Designing an antibody against a DUF6310 domain-containing protein

How does an antibody grip a surface that is already comfortable in water? This site on a DUF6310 domain-containing protein from Archangiaceae is mostly helical and rich in charged and polar side chains. A binder that covers them must make up for the water they lose.

Target sequence: MRYVSAQSNPLGQDWFPPGSAEPRERRPECAPKRVAPKGGNALHNRCADNVPFNAFRGANALVNGKAFDALQVVAGVLWEVKTDNFDSYPQELQDIVLRKNVRDFLVERELARACGFDFRAGVRSATQKAMLETQEPRLRGVVVLMDWC

Starting antibody Fv: VH: EVQLQESGPSLVKPSQTLSLTCSVTGDSITTGYWSWIRKFPGNKLEYMGYISFNGKTVYHPSLKSRISITRDTSKNQHYLQLSSVTTEDTATYYCANDNNFYWGEGTLVTVSA VL: DIVLTQSPATLSVTPGDSVSLSCRASQSVDDDLHWYQQKSHESPRLLIKYATELASGIPSRFSGSGSGTDFTLSINSVETEDFGMYFCQQGNNFPVTFGGGTKLEIK

Folding the sequences together gives this model.
Amino acid sequence: MRYVSAQSNPLGQDWFPPGSAEPRERRPECAPKRVAPKGGNALHNRCADNVPFNAFRGANALVNGKAFDALQVVAGVLWEVKTDNFDSYPQELQDIVLRKNVRDFLVERELARACGFDFRAGVRSATQKAMLETQEPRLRGVVVLMDWC
Amino acid sequence: EVQLQESGPSLVKPSQTLSLTCSVTGDSITTGYWSWIRKFPGNKLEYMGYISFNGKTVYHPSLKSRISITRDTSKNQHYLQLSSVTTEDTATYYCANDNNFYWGEGTLVTVSA
Amino acid sequence: DIVLTQSPATLSVTPGDSVSLSCRASQSVDDDLHWYQQKSHESPRLLIKYATELASGIPSRFSGSGSGTDFTLSINSVETEDFGMYFCQQGNNFPVTFGGGTKLEIK
Repeated sequence: MRYVSAQSNPLGQDWFPPGSAEPRERRPECAPKRVAPKGGNALHNRCADNVPFNAFRGANALVNGKAFDALQVVAGVLWEVKTDNFDSYPQELQDIVLRKNVRDFLVERELARACGFDFRAGVRSATQKAMLETQEPRLRGVVVLMDWC
Repeated sequence: EVQLQESGPSLVKPSQTLSLTCSVTGDSITTGYWSWIRKFPGNKLEYMGYISFNGKTVYHPSLKSRISITRDTSKNQHYLQLSSVTTEDTATYYCANDNNFYWGEGTLVTVSA
Repeated sequence: DIVLTQSPATLSVTPGDSVSLSCRASQSVDDDLHWYQQKSHESPRLLIKYATELASGIPSRFSGSGSGTDFTLSINSVETEDFGMYFCQQGNNFPVTFGGGTKLEIK
């Protein structure tokens, strides 16, 4: 069982990014803070909460200015979860969604990596995963088909 | 460095088919979205359509009956064909990549009898 | 189709002035709004992507703001090379659409 190792507090947190190859330095923006889940529907929130070993069930993890949907604290992995019904979209909407996914996931991965975390993007559609990875090879190994969702 | 370059005839007669080639270097057309855009006299821009990384196409509804975008992945080129042209199709034609906002140099095509 | 309305159509300024160009969308385009500069006989040059992100190699005197329907391109202290046409473009809805442009010219 893994526990959340970092909580925000008003006294300045001495948390350090996991997995850093450099000597540790204080980076308070990198300490995961529990914040309320924003705007998601029940399906989205359930799929995010059920990320295996998610330390932030019922919450988002605020790291480096971004509220991520889940955090696997032991593995050091931040998650973004997409639960829209991608397969039902007409092609032009699928293509718009894919372009936004690529842009957002690359930005979010860099925000996570700047704090020593890995990043994963959870999707419900095998087609969406395959299209993302083909369209943008840098996302190979980043997009996960969420079997629990 | 990614470069896109348009090529093809600069003069086309009415009722003929306008055909252009976009040659891409520095990136593969099998990733991302590859589009054609034209700029009319008077500085109005029209997005004509695109071919996706998997070869599927989407066209502006106003052009759907006349436009075809195809590709040859072995040459890393994609192509625009616009049939039944009129003088109103006179424009500078650009190819572009929508993911990274790359634009070609543009080629002026004049439709004149 | 989403209509992008740019104003003013022409903006006459002296080098050193600071200016703002407006782009208004007929419905929300979230942050999927991009700004280009185009000089005579050149291809469009990306200035700002996704409303606020400065494109690579663009001077910091350019900045973008807004979201949804109202967007602004700001040029702090216009330089002589900045004169030309400026276009906004949205990618939130197909078909992709462009604004009619603002001409920035020397006074």

Every structure and binding outcome here is computed rather than measured. H: and L: mark the binder's heavy and light chains, target residues have no prefix, and numbering runs sequentially along each chain. Each round modifies the working design, the best so far, and is compared with it.

Round 1. Q: L:Tyr50 rests against Arg103. Is tryptophan in its place a gain, a loss or neutral for binding? A: A predicted gain, and the substitution is kept. L:Trp50 reaches Arg99 and Lys100 as well as Arg103, probably because its broader ring offers more surface to these long, basic side chains.

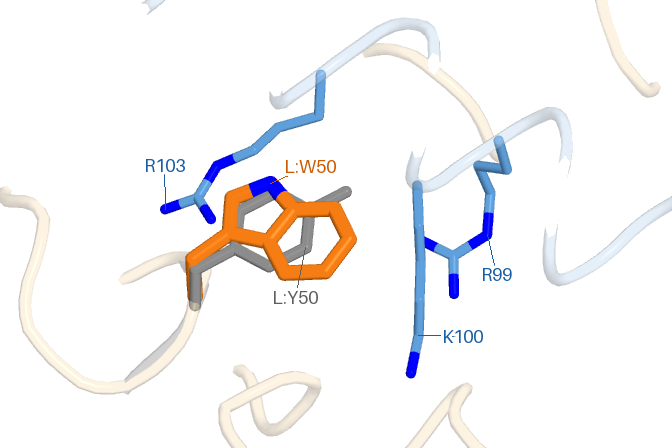
Tryptophan in place of L:Tyr50, with the old side chain gray, the new one orange, and target residues Arg99, Lys100 and Arg103 blue. Each close-up shows one of several predicted models, with close polar atoms joined by dashes; the text goes by what most predictions agree on, which may be fewer bonds.

Round 2. Q: H:Val58 contacts Gln91 and Glu92, while L:Asp30 grazes Lys100. What do leucine in place of H:Val58 and tryptophan in place of L:Asp30 do to the complex? A: They are predicted to strengthen it, and both are kept. H:Leu58 touches Glu92, and L:Trp30 finds no lasting partner. Gln91 trades its contact with H:Lys56 for a hydrogen bond to the H:Thr57 backbone. That may help, but neither substitution can be credited alone.

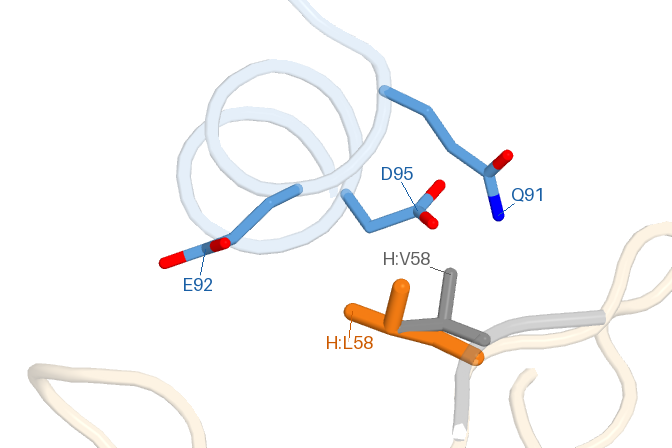
Leucine in place of H:Val58, with Gln91, Glu92 and Asp95.

Round 3. Q: H:Tyr50 lies against Asp95 and hydrogen-bonds to it. With proline in its place, should we expect improvement? A: No, expect a steep decline, so tyrosine stays. The variant cannot be placed reliably on the target. Proline lacks both the aromatic ring and the hydroxyl, and may also distort the backbone.

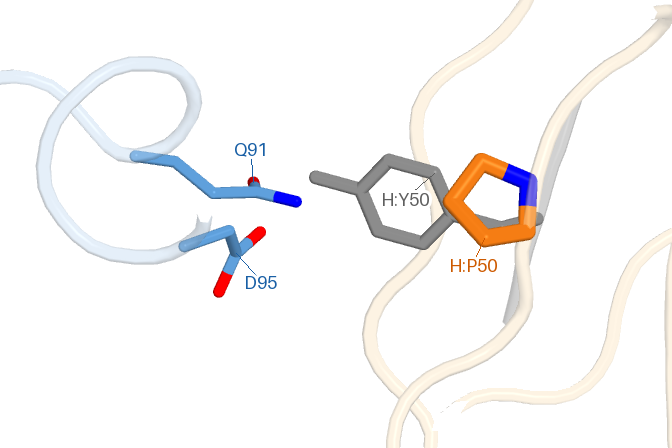
Proline in place of H:Tyr50, overlaid on the earlier pose with Gln91 and Asp95.

Round 4. Q: H:Ser52 has no steady contact, H:Leu58 touches Glu92, and L:Trp50 covers Arg99, Lys100 and Arg103. Are aspartate, isoleucine and tyrosine in their respective places a gain, a loss or neutral? A: A large predicted loss, and none is kept. No dependable binding geometry emerges. Aspartate might repel Asp95, and tyrosine undoes round 1, but the effects cannot be separated here.

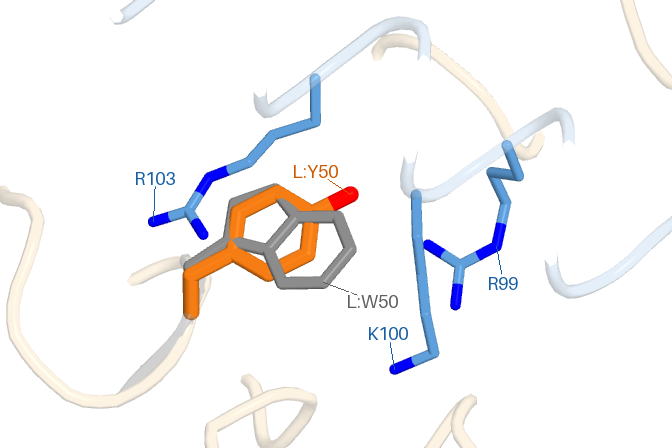
Tyrosine in place of L:Trp50, overlaid on the earlier pose with Arg99, Lys100 and Arg103.

Round 5. Q: What does arginine in place of H:Ser52, which lacks a steady partner, do to the strength of the complex? A: Nothing notable in the prediction, so the working design stands. H:Arg52 meets Asp95 and forms a salt bridge, whose benefit may be offset by the cost of stripping water from the charges.

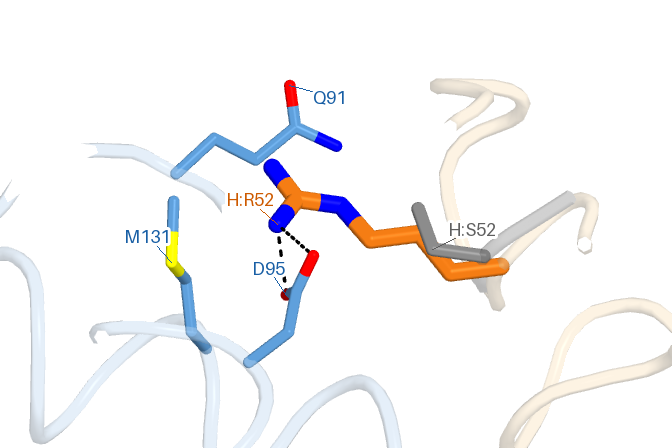
Arginine in place of H:Ser52, with Gln91, Asp95 and Met131.

Round 6. Q: H:Phe53 nestles among Leu98, Met131, Thr134 and Gln135. Should isoleucine in its place improve the binder? A: No, expect a large decline, so phenylalanine stays. Isoleucine misses Leu98 and the binder shifts. H:Thr31 loses Gln135 and Pro137, and the backbone hydrogen bond between H:Gly32 and Gln135 breaks. The aromatic ring probably helps seat the neighboring loop too.

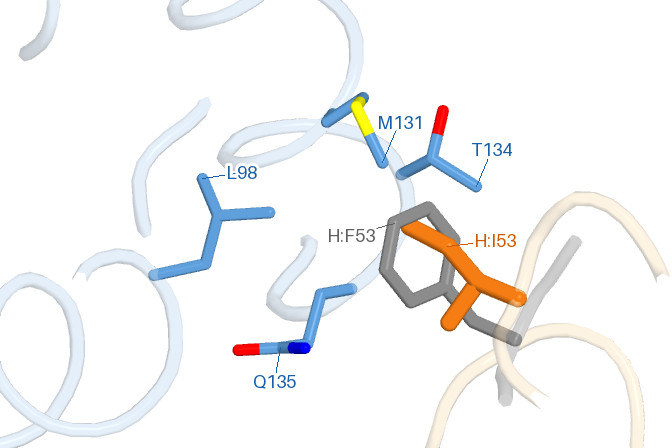
Isoleucine in place of H:Phe53, with Leu98, Met131, Thr134 and Gln135.

Round 7. Q: H:Gly32 hydrogen-bonds to Gln135, backbone to backbone. Is tyrosine in its place a gain, a loss or neutral? A: Neutral as modelled, and it is set aside. The backbone bond survives, and H:Tyr32 touches and hydrogen-bonds to Glu136. Gln135 gains contact with H:Tyr33 and a hydrogen bond from H:Asn99, but loses H:Thr31. The contacts do not explain why no benefit follows.

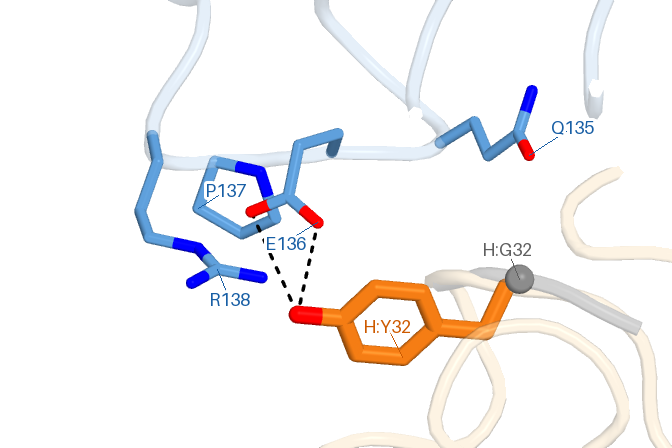
Tyrosine in place of H:Gly32, with Gln135, Glu136, Pro137 and Arg138.

Round 8. Q: What happens to the complex with tyrosine in place of H:Gly32, the backbone partner of Gln135, plus arginine in place of the unengaged H:Ser52? A: Its predicted strength hardly changes, and the working design stands. H:Tyr32 keeps the backbone bond and touches Glu136, while H:Arg52 pairs with Asp95. H:Tyr50 gains a hydrogen bond to Gln91 and H:Asn99 to Gln135, which again loses H:Thr31. The new polar contacts may only repay the cost of displacing water.

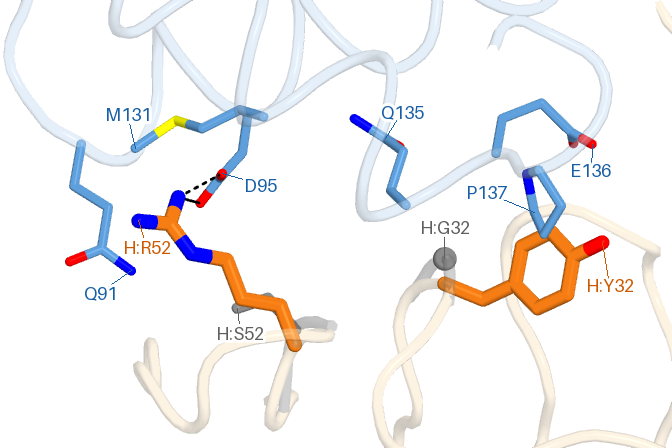
Tyrosine in place of H:Gly32 and arginine in place of H:Ser52, with Asp95, Gln135 and Glu136.

Round 9. Q: H:Tyr33 hydrogen-bonds to Asp95, L:Asp31 forms a salt bridge with Arg103, and L:His34 brushes Arg99. Should lysine, valine and phenylalanine in their respective places improve binding? A: No, expect a sharp decline, and all are discarded. The binder's position becomes uncertain. Losing the ring beside Asp95 and the charge facing Arg103 could both contribute.

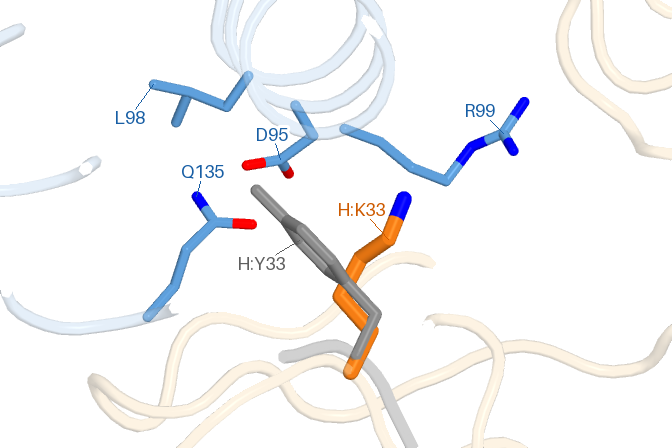
Lysine in place of H:Tyr33, overlaid on the earlier pose with Asp95, Leu98, Arg99 and Gln135.

Round 10. Q: L:Trp50 spans Arg99, Lys100 and Arg103. Is tyrosine in its place, with nothing else changed, a gain, a loss or neutral? A: A predicted loss, so tryptophan stays. Tyrosine reaches only Arg103, which supports the idea that ring size matters here.

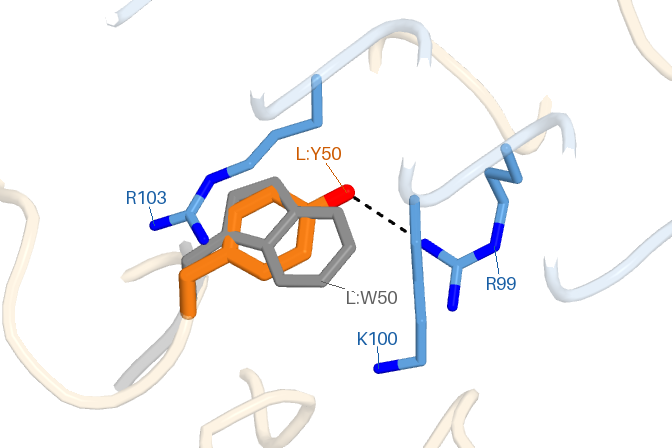
Tyrosine in place of L:Trp50, with Arg99, Lys100 and Arg103.

Round 11. Q: H:Thr31 touches Gln135 and Pro137, L:Asp31 pairs with Arg103, and L:Trp50 covers Arg99, Lys100 and Arg103. What do serine, glutamine and tyrosine in their respective places do to the complex? A: They are predicted to weaken it greatly, and none is kept. There is no trustworthy structure to inspect. The decline exceeds that of tyrosine alone, so the other substitutions probably add harm, perhaps through the missing negative charge.

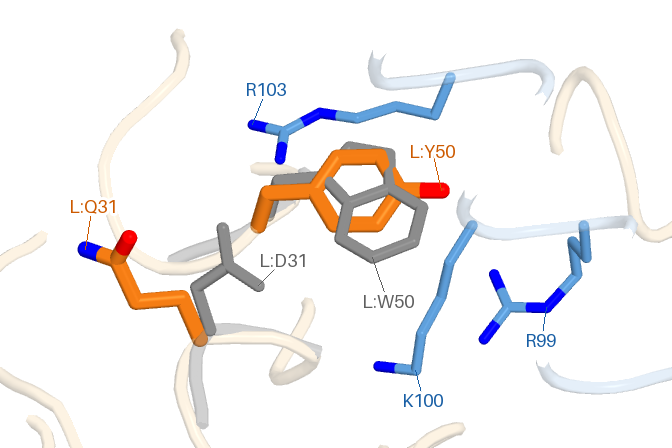
Tyrosine in place of L:Trp50 and glutamine in place of L:Asp31, overlaid on the earlier pose with Arg99, Lys100 and Arg103.

Round 12. Q: H:Gly32 bonds to the Gln135 backbone, H:Tyr33 hydrogen-bonds to Asp95, and H:Ser52 has no steady contact. With tyrosine, phenylalanine and arginine in their respective places, should we expect improvement? A: Yes, improvement is expected, and all three join the working design. H:Tyr32 keeps the backbone bond and hydrogen-bonds to Glu136, H:Phe33 lies against Asp95 and Gln135, and H:Arg52 forms a salt bridge with Asp95. Gln135 again exchanges H:Thr31 for H:Asn99. Only phenylalanine distinguishes this variant from round 8, so removing the hydroxyl helps in this setting, perhaps because it competes with arginine for Asp95.

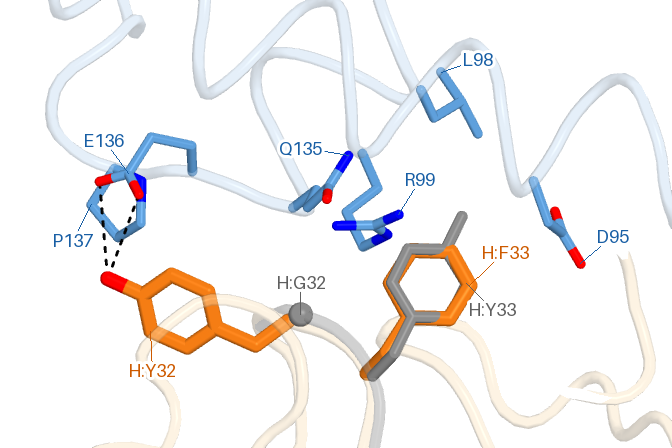
Phenylalanine in place of H:Tyr33 and tyrosine in place of H:Gly32, with Asp95, Gln135 and Glu136.

Round 13. Q: H:Leu58 touches Glu92, the L:Gly91 backbone hydrogen-bonds to Arg99, and L:Asn93 skims Ile96. Are isoleucine, leucine and glycine in their respective places a gain, a loss or neutral? A: A predicted loss, and none is kept. H:Ile58 touches Gln91 and Glu92, L:Leu91 keeps the bond and leans on Arg99, and L:Gly93 still skims Ile96. Gln91 gains contact with H:Arg52 but loses its hydrogen bond to H:Thr57, which may outweigh the added packing.

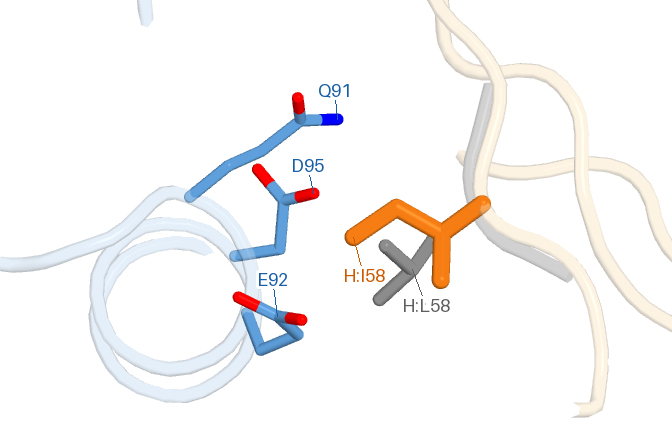
Isoleucine in place of H:Leu58, with Gln91, Glu92 and Asp95.

Round 14. Q: H:Tyr50 and H:Arg52 hold Asp95, while L:Phe94 rests on Glu92. What do asparagine, alanine and leucine in their respective places do to the complex? A: They are predicted to weaken it severely, so the working design stands. No convincing bound arrangement appears. Each side chain shrinks, plausibly leaving the acidic patch without enough cover or charge compensation.

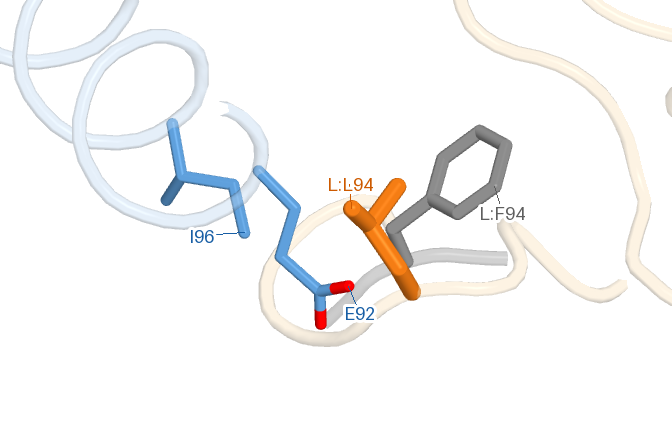
Leucine in place of L:Phe94, overlaid on the earlier pose with Glu92 and Ile96.

Round 15. Q: L:His34 brushes Arg99, the L:Gly91 backbone bonds to it, and L:Asn92 hydrogen-bonds to Lys100. Should glutamate, isoleucine and glutamate in their respective places improve the binder? A: No, expect a large decline, and all are dropped. The placement is too uncertain to read contacts. Although acids complement a basic patch in principle, crowding or a buried, unpaired charge might interfere.

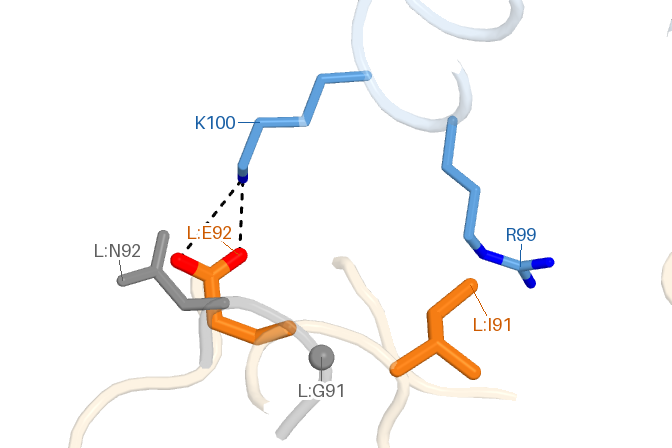
Isoleucine in place of L:Gly91 and glutamate in place of L:Asn92, with Arg99 and Lys100.

The best design comes from round 12 and also carries the substitutions of rounds 1 and 2. It is predicted to bind far better than the start, with a confidently modelled interface.

Final sequence: VH: EVQLQESGPSLVKPSQTLSLTCSVTGDSITTYFWSWIRKFPGNKLEYMGYIRFNGKTLYHPSLKSRISITRDTSKNQHYLQLSSVTTEDTATYYCANDNNFYWGEGTLVTVSA VL: DIVLTQSPATLSVTPGDSVSLSCRASQSVWDDLHWYQQKSHESPRLLIKWATELASGIPSRFSGSGSGTDFTLSINSVETEDFGMYFCQQGNNFPVTFGGGTKLEIK

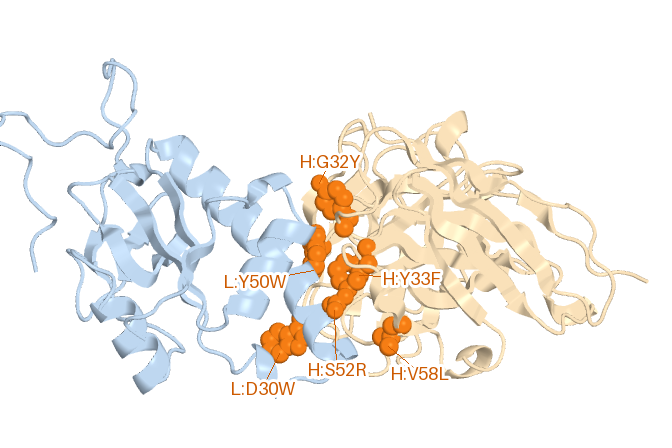
The whole final complex, with the target pale blue, the binder pale orange, and side chains that differ from the start as orange spheres.

What does this target want? At Arg99, Lys100 and Arg103, the predictions favor the broad ring of L:Trp50, accompanied by salt bridges from L:Asp31, L:Asp32 and L:Glu53 and hydrogen bonds from L:Asn92 and the L:Gly91 backbone. At Asp95, they favor hydrogen-bonding H:Tyr50 and the combination of basic H:Arg52 with nonpolar H:Phe33, while H:Tyr32 engages Gln135 and Glu136. Aromatic H:Phe53 suits the patch around Leu98 and Met131. H:Leu58 and L:Phe94 cover Glu92, and the H:Thr57 backbone holds Gln91.

The predictions disfavor proline in place of H:Tyr50, isoleucine in place of H:Phe53 and tyrosine in place of L:Trp50. Removing the charge of L:Asp31 or enlarging L:Gly91 also looks risky, though these changes appear only alongside others. Extra contacts alone do not guarantee better predicted binding.